# Substitutions in a minibinder against a phage terminase subunit

The target is the small subunit of a phage terminase from Ruminococcus.

Target sequence: MAKTKKNLSELRKAVDSCEPAKRELGIKLLDQLEYMEDLLSEYQKKIKAEGAIIEATNGNGFTVKTEHPASKAYAALIGKYNAMAKTVEDIILDSLQKSEGDELLEFLGGAKR

Starting binder sequence: SQEEKEAVLDQMEDLLRDLRRDYRSHKRAAKANGGNLAYALMAVQSTNAAKARFYELKSQYEAA

This is the structural model for those sequences.
Amino acid sequence: MAKTKKNLSELRKAVDSCEPAKRELGIKLLDQLEYMEDLLSEYQKKIKAEGAIIEATNGNGFTVKTEHPASKAYAALIGKYNAMAKTVEDIILDSLQKSEGDELLEFLGGAKR
Amino acid sequence: SQEEKEAVLDQMEDLLRDLRRDYRSHKRAAKANGGNLAYALMAVQSTNAAKARFYELKSQYEAA
Repeated sequence: MAKTKKNLSELRKAVDSCEPAKRELGIKLLDQLEYMEDLLSEYQKKIKAEGAIIEATNGNGFTVKTEHPASKAYAALIGKYNAMAKTVEDIILDSLQKSEGDELLEFLGGAKR
Repeated sequence: SQEEKEAVLDQMEDLLRDLRRDYRSHKRAAKANGGNLAYALMAVQSTNAAKARFYELKSQYEAA
């Protein structure tokens, strides 16, 4: 939780350096990713404590094995989380390449005249 | 001295080459196994380190 919050802070700074349209999208996606990480963490805690396959008693008193509800929720959310994370990765990596390389090249060009 | 300035510029060129290589490595890794933020975070951390090195070299260049 605290480590993840610090990591997201660094990523938010990188998104702030992006062009305006990408910056707006990146900020919104990081906000959603932060919320999704909290949910995924809670689902994982329940699964760890109770197991991914649980026993439930049906209406006739028989025990059946079923998937933990948190396991279903985790599976439904993790795909969306990964897709949004990939979009943010692409935004940040493209921005970093353009931003940092250009600044150094400009200094070198000026100094070597 | 001019010789010292030229040596610093050579180090800056090395830094640029390393930065470009590191970016390509990070992007390749992200495409292969993307879907978490670890690769983006590593790239941000590498860029921050390169920025710190750049300022260090810039200071040396100006002092030479």

Every structure and outcome here reflects a computed prediction of the interface rather than a laboratory measurement.

## Step 1: N36K

The starting binder is the first reference. Its loop residue Asn36 only grazes target Glu89. Does a lysine here make a difference?

Result: The calculation rates the two about equally, so the reference stays. Lys36 also just brushes Glu89, probably too loosely for their opposite charges to matter.

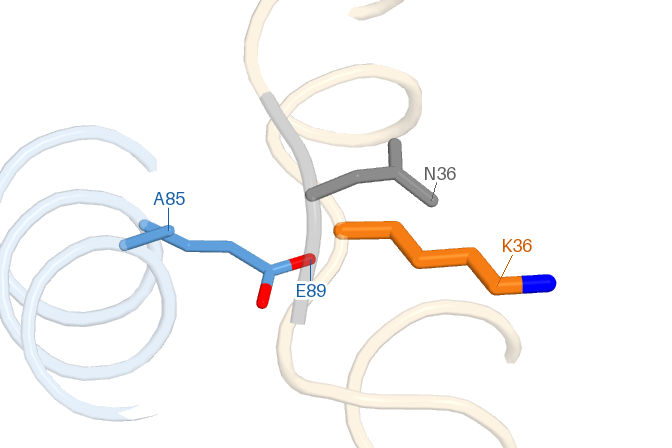
N36K near target Ala85 and Glu89, with the old side chain gray, the new one orange and target residues blue. Here and below, any dashes link polar atoms that lie close in one sampled model; the text follows the consensus of the predictions, so the two can differ.

## Step 2: T47R

Thr47, in the binder's second helix, rests against target Leu96. How does arginine fare there?

Result: It underperforms in silico, with no reliable placement of the binder. A long, charged side chain may suit this hydrophobic contact poorly.

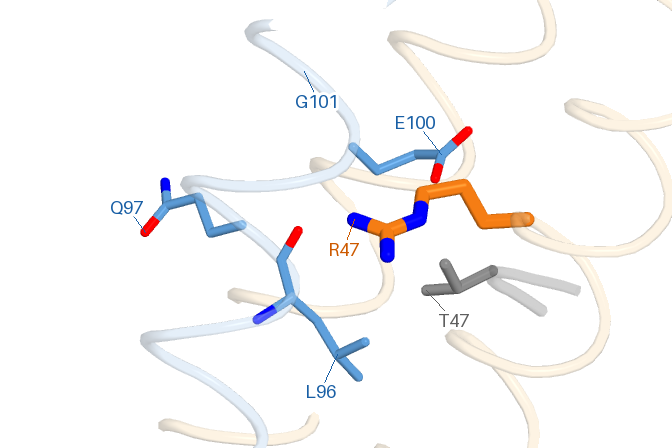
T47R overlaid on the reference pose, with target Leu96, Gln97 and Glu100.

## Step 3: M12E and L41P

Met12, in the binder's first helix, touches target Leu104, Phe107 and Leu108. Leu41, in its second, meets target Asn7, Glu10 and Leu11. What follows from replacing both?

Result: The pair is disfavored by the calculation, and its pose is uncertain. Charge among hydrophobic residues or proline within a helix could each be responsible.

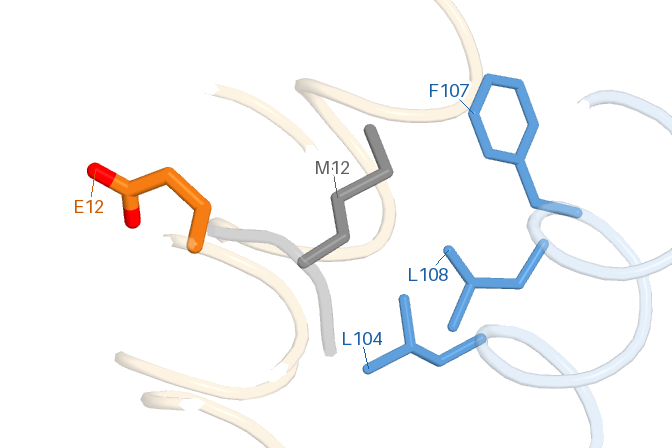
M12E overlaid on the reference pose, with target Leu104, Phe107 and Leu108.

## Step 4: E13W and L19K

On the binder's first helix, Glu13 contacts target Leu108 and forms a salt bridge with Lys112, while binder Leu19 touches target Glu100. How do tryptophan and lysine compare?

Result: The modelled interface deteriorates, leaving no dependable pose. Losing the salt bridge may contribute, but the two effects cannot be separated.

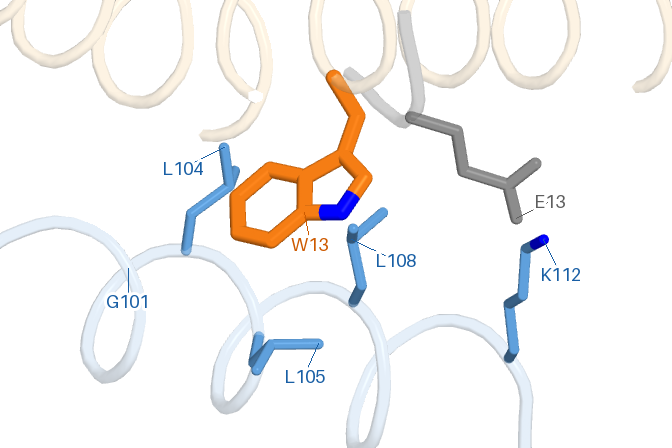
E13W overlaid on the reference pose, with target Leu105, Leu108 and Lys112.

## Step 5: L9N and A40R

Binder Leu9, in the first helix, lies against target Ala111 and Lys112. Binder Ala40, in the second, touches target Glu89. What do polar replacements do?

Result: They are predicted to destabilize the complex, whose geometry becomes unclear. Asparagine offers less hydrophobic surface, and arginine may be too bulky despite complementing Glu89's charge.

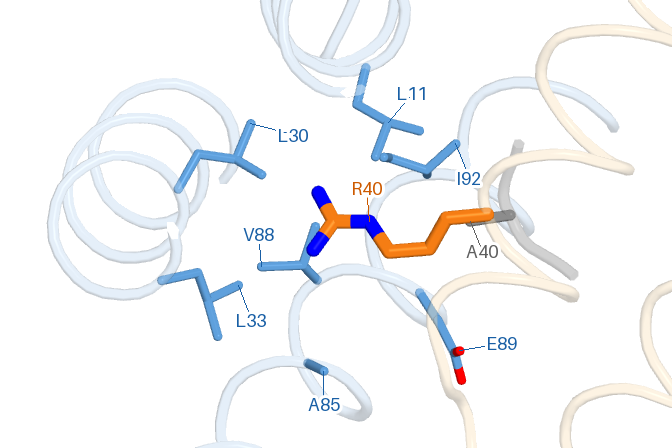
A40R overlaid on the reference pose, with target Val88, Glu89 and Ile92.

## Step 6: G35P

Gly35, in the binder's loop, makes only glancing contact with target Asn82, Ala85 and Glu89. What happens with a rigid proline?

Result: The variant underperforms in silico and cannot be placed with confidence. The loop may need a backbone shape that proline forbids.

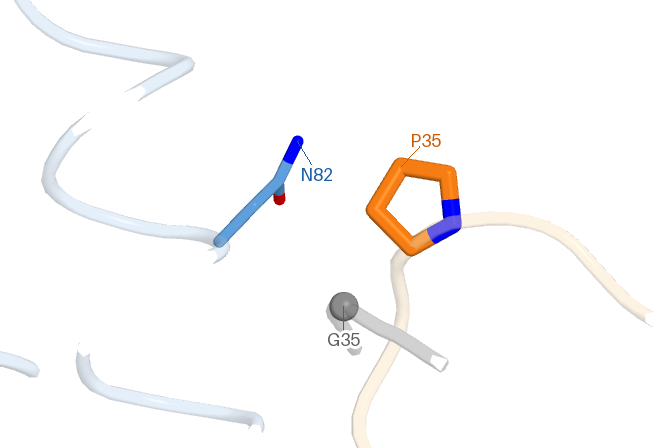
G35P overlaid on the reference pose, with target Asn82.

## Step 7: T47Y and Y55H

On the binder's second helix, Thr47 meets target Leu96, and binder Tyr55 skims target Glu103. How does this pair of substitutions fare?

Result: The calculation disfavors it and settles on no clear pose. Together with T47R, this suggests limited room at position 47, although His55 may contribute.

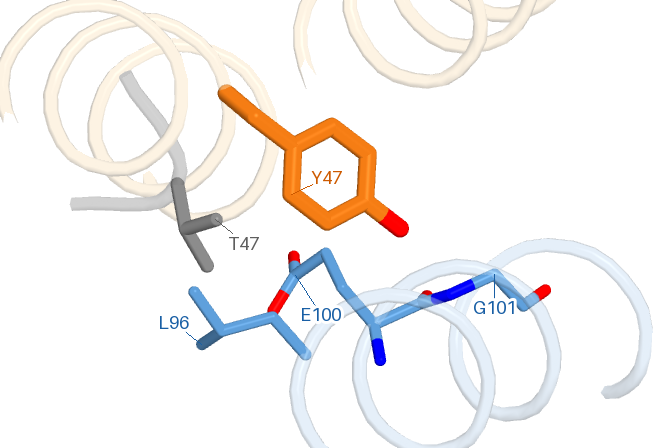
T47Y overlaid on the reference pose, with target Leu96, Glu100 and Gly101.

## Step 8: Y23L and L37G

Binder Tyr23, in the first helix, contacts target Leu93 and hydrogen-bonds to Gln97. Binder Leu37, in the loop, nestles against target Leu11, Ala85 and Val88. What comes of shrinking both?

Result: The modelled interface improves, making this the new reference. Leu23 meets target Leu96 and Glu100, and the backbone of binder residues 37 to 40 now hydrogen-bonds to target Glu89. Either substitution might let the binder settle into this arrangement.

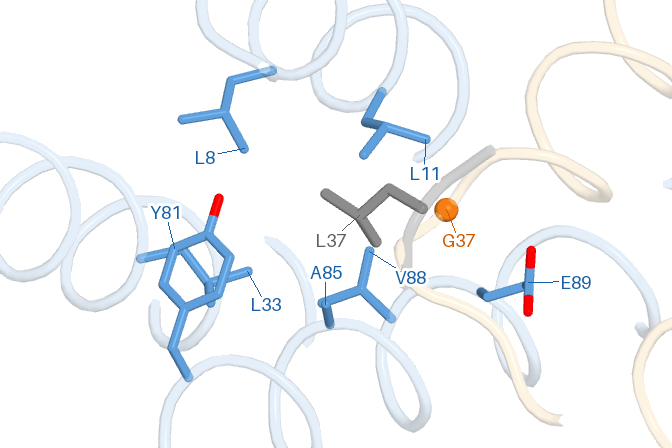
L37G with target Leu11, Ala85, Val88 and Glu89.

## Step 9: R20D

Arg20, in the binder's first helix, lies against target Glu100 and forms a salt bridge with it. What does reversing the charge do?

Result: It is predicted to destabilize the complex greatly, and no trustworthy pose emerges. Aspartate probably replaces attraction to Glu100 with repulsion.

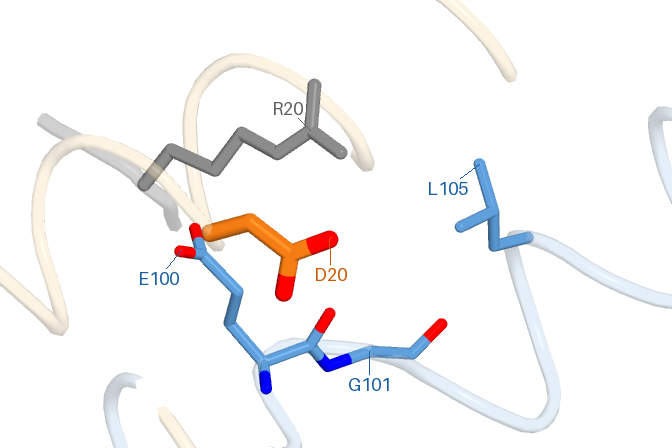
R20D overlaid on the reference pose, with target Glu100, Gly101 and Leu105.

## Step 10: G37L

Binder Gly37 hydrogen-bonds to target Glu89 through its backbone. What if leucine returns to this loop position?

Result: It outperforms glycine in silico and is carried forward. Leu37 keeps the bond and contacts target Leu11, Leu33, Ala85 and Val88, likely adding hydrophobic burial. Binder Gly35 gains a backbone bond to Glu89, and binder Leu9 reaches target Leu108. This reference differs from the start only by Y23L, which points to that substitution as the benefit in step 8.

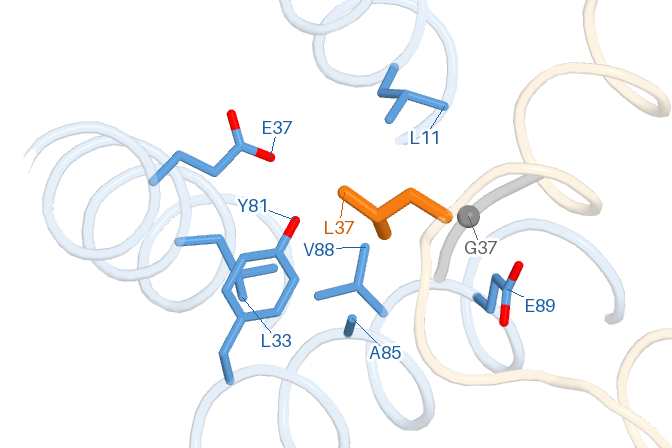
G37L with target Leu11, Leu33, Ala85, Val88 and Glu89.

## Step 11: G34R and A40R

Gly34, in the binder's loop, scarcely reaches target Glu89, while binder Ala40 sits against target Glu89 and Ile92. How do two arginines near this glutamate fare?

Result: They are strongly disfavored by the calculation, with no convincing pose. As in step 5, crowding at position 40 is plausible, though losing a flexible glycine could also matter.

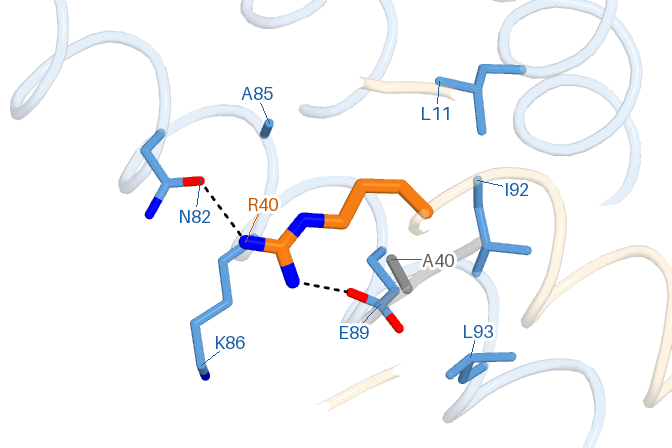
A40R with target Ala85, Glu89, Ile92 and Leu93.

## Step 12: L37Q

Binder Leu37 touches target Leu11, Leu33, Ala85 and Val88, with its backbone bonded to Glu89. What does a polar residue of similar size do?

Result: The modelled interface deteriorates sharply. Gln37 retains only the Leu11 contact, and binder Gly35 and Ala38 also lose their bonds to Glu89. Since glycine allowed backbone bonding here, the likely problem is a polar amide displacing the loop from a hydrophobic patch.

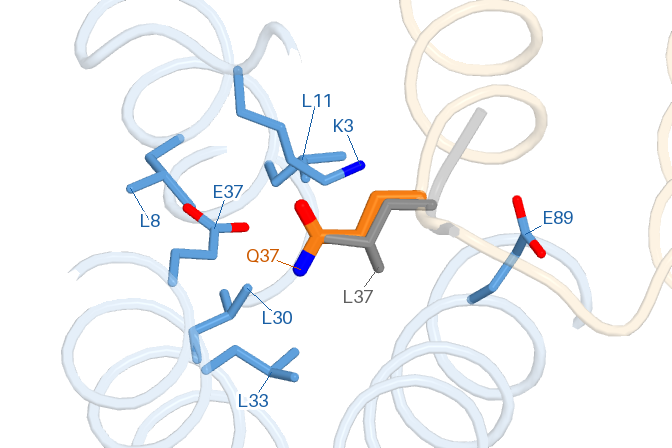
L37Q with target Leu11, Leu33 and Glu89.

## Step 13: G35I and Y39K

Binder Gly35 in the loop and Tyr39 in the second helix both bond to target Glu89 through their backbones, and Tyr39 also leans against it. What is the effect of changing both?

Result: The variant underperforms badly in silico, and its placement is unresolved. Branched isoleucine may strain the loop, as proline seemed to, but Lys39 is not tested alone.

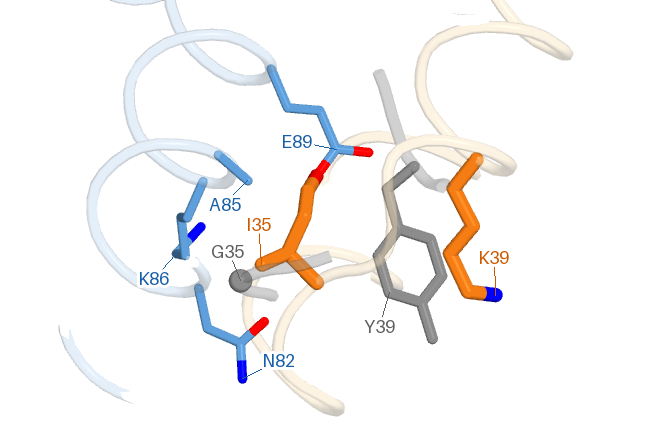
G35I and Y39K with target Asn82, Ala85, Lys86 and Glu89.

## Step 14: L9W and A38K

Binder Leu9 touches target Leu108 and Ala111. Binder Ala38, opening the second helix, makes a backbone bond to target Glu89. What happens with larger side chains?

Result: The pair is predicted to stabilize the complex and becomes the reference. Trp9 spans target Phe107, Leu108, Ala111 and Arg113, while Lys38 keeps the backbone bond. The broad ring may cover more surface, and lysine may complement Glu89, so neither can take sole credit.

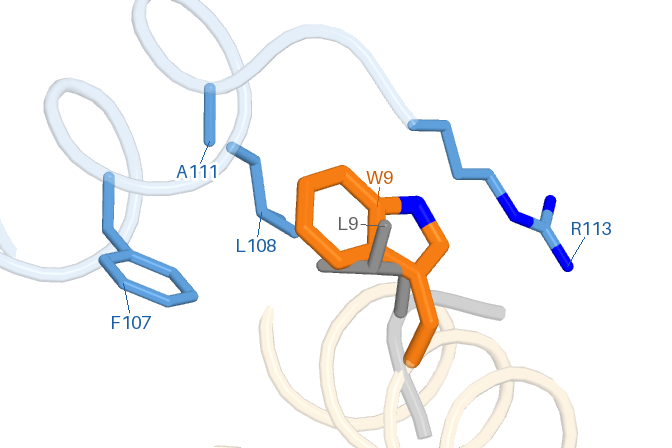
L9W with target Phe107, Leu108, Ala111 and Arg113.

## Step 15: L16R and A43V

Binder Leu16, in the first helix, packs against target Leu104 and Leu105. Binder Ala43, in the second, lightly brushes target Leu93 and Leu96. How do arginine and valine compare?

Result: The calculation strongly disfavors them. Val43 contacts Leu93, while Arg16 shifts to target Phe107 and Leu108, bonding to the backbones of Phe107 and Ala111. Binder Trp9 trades Leu108 and Ala111 for target Lys112, and binder Asp10 loses its salt bridge to target Arg113. The new charge probably rearranges this hydrophobic region.

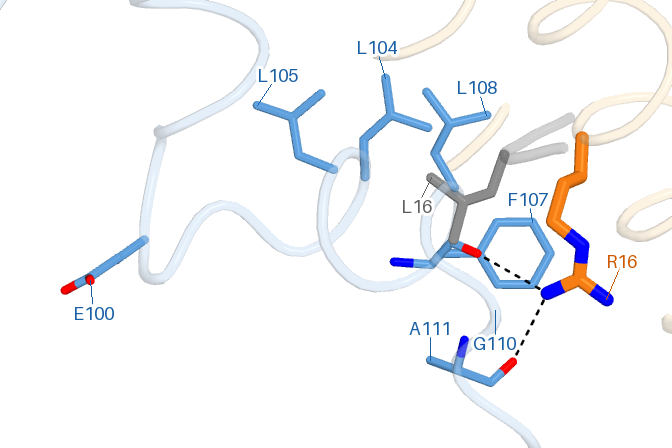
L16R with target Leu104, Leu105, Phe107, Leu108 and Ala111.

## Step 16: M12R and K27R

On the first helix, binder Met12 touches target Phe107 and Leu108. Binder Lys27 forms a salt bridge with target Asp94 and a hydrogen bond with Gln97. What if both become arginine?

Result: The modelled interface deteriorates. Arg27 preserves both interactions, but Arg12 keeps only Leu108. Binder Leu15, Ala30 and Phe54 lose contacts with target Leu104, Lys86 and Glu103, respectively. Charge at position 12 is the likelier cause, consistent with step 3, though neither step isolates it.

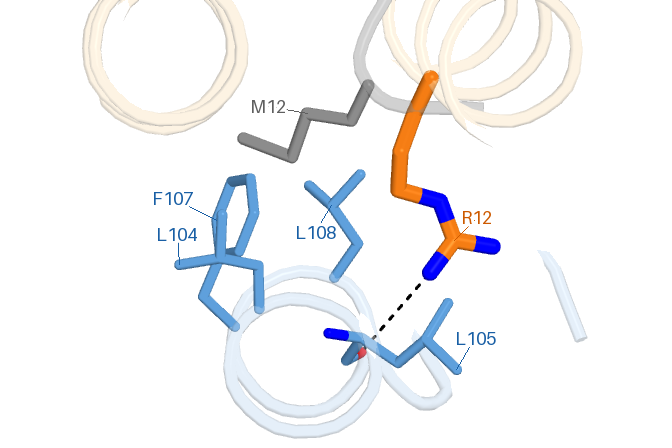
M12R with target Leu104, Phe107 and Leu108.

## What the predictions favor

The best design comes from step 14. It carries L9W, Y23L and A38K, and far outperforms the start in silico.

Final binder sequence: SQEEKEAVWDQMEDLLRDLRRDLRSHKRAAKANGGNLKYALMAVQSTNAAKARFYELKSQYEAA

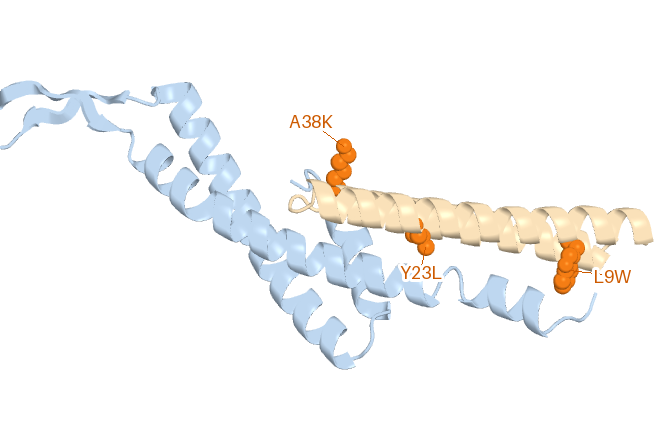
The final complex, with the target pale blue, the binder pale orange and side chains that differ from the start as orange spheres.

The predictions favor a hydrophobic face against target Leu104, Leu105, Phe107 and Leu108, supplied by binder Trp9, Met12, Leu15, Leu16, Phe54 and Tyr61. They prefer leucine to tyrosine at position 23, beside target Leu96. Binder Arg20 pairs with target Glu100, and the best design also places Lys27 against target Asp94.

Around target Glu89, the favored binder offers backbone hydrogen bonds from its loop and the start of its second helix. It keeps glycine at 35, a small residue at 40, and leucine at 37 against target Leu11, Ala85 and Val88.

Single substitutions argue against aspartate at binder position 20, proline at 35, glutamine at 37 and arginine at 47. Paired substitutions suggest, less firmly, avoiding charge at 12 and 16, bulk at 35, 40 and 47, and proline within the second helix.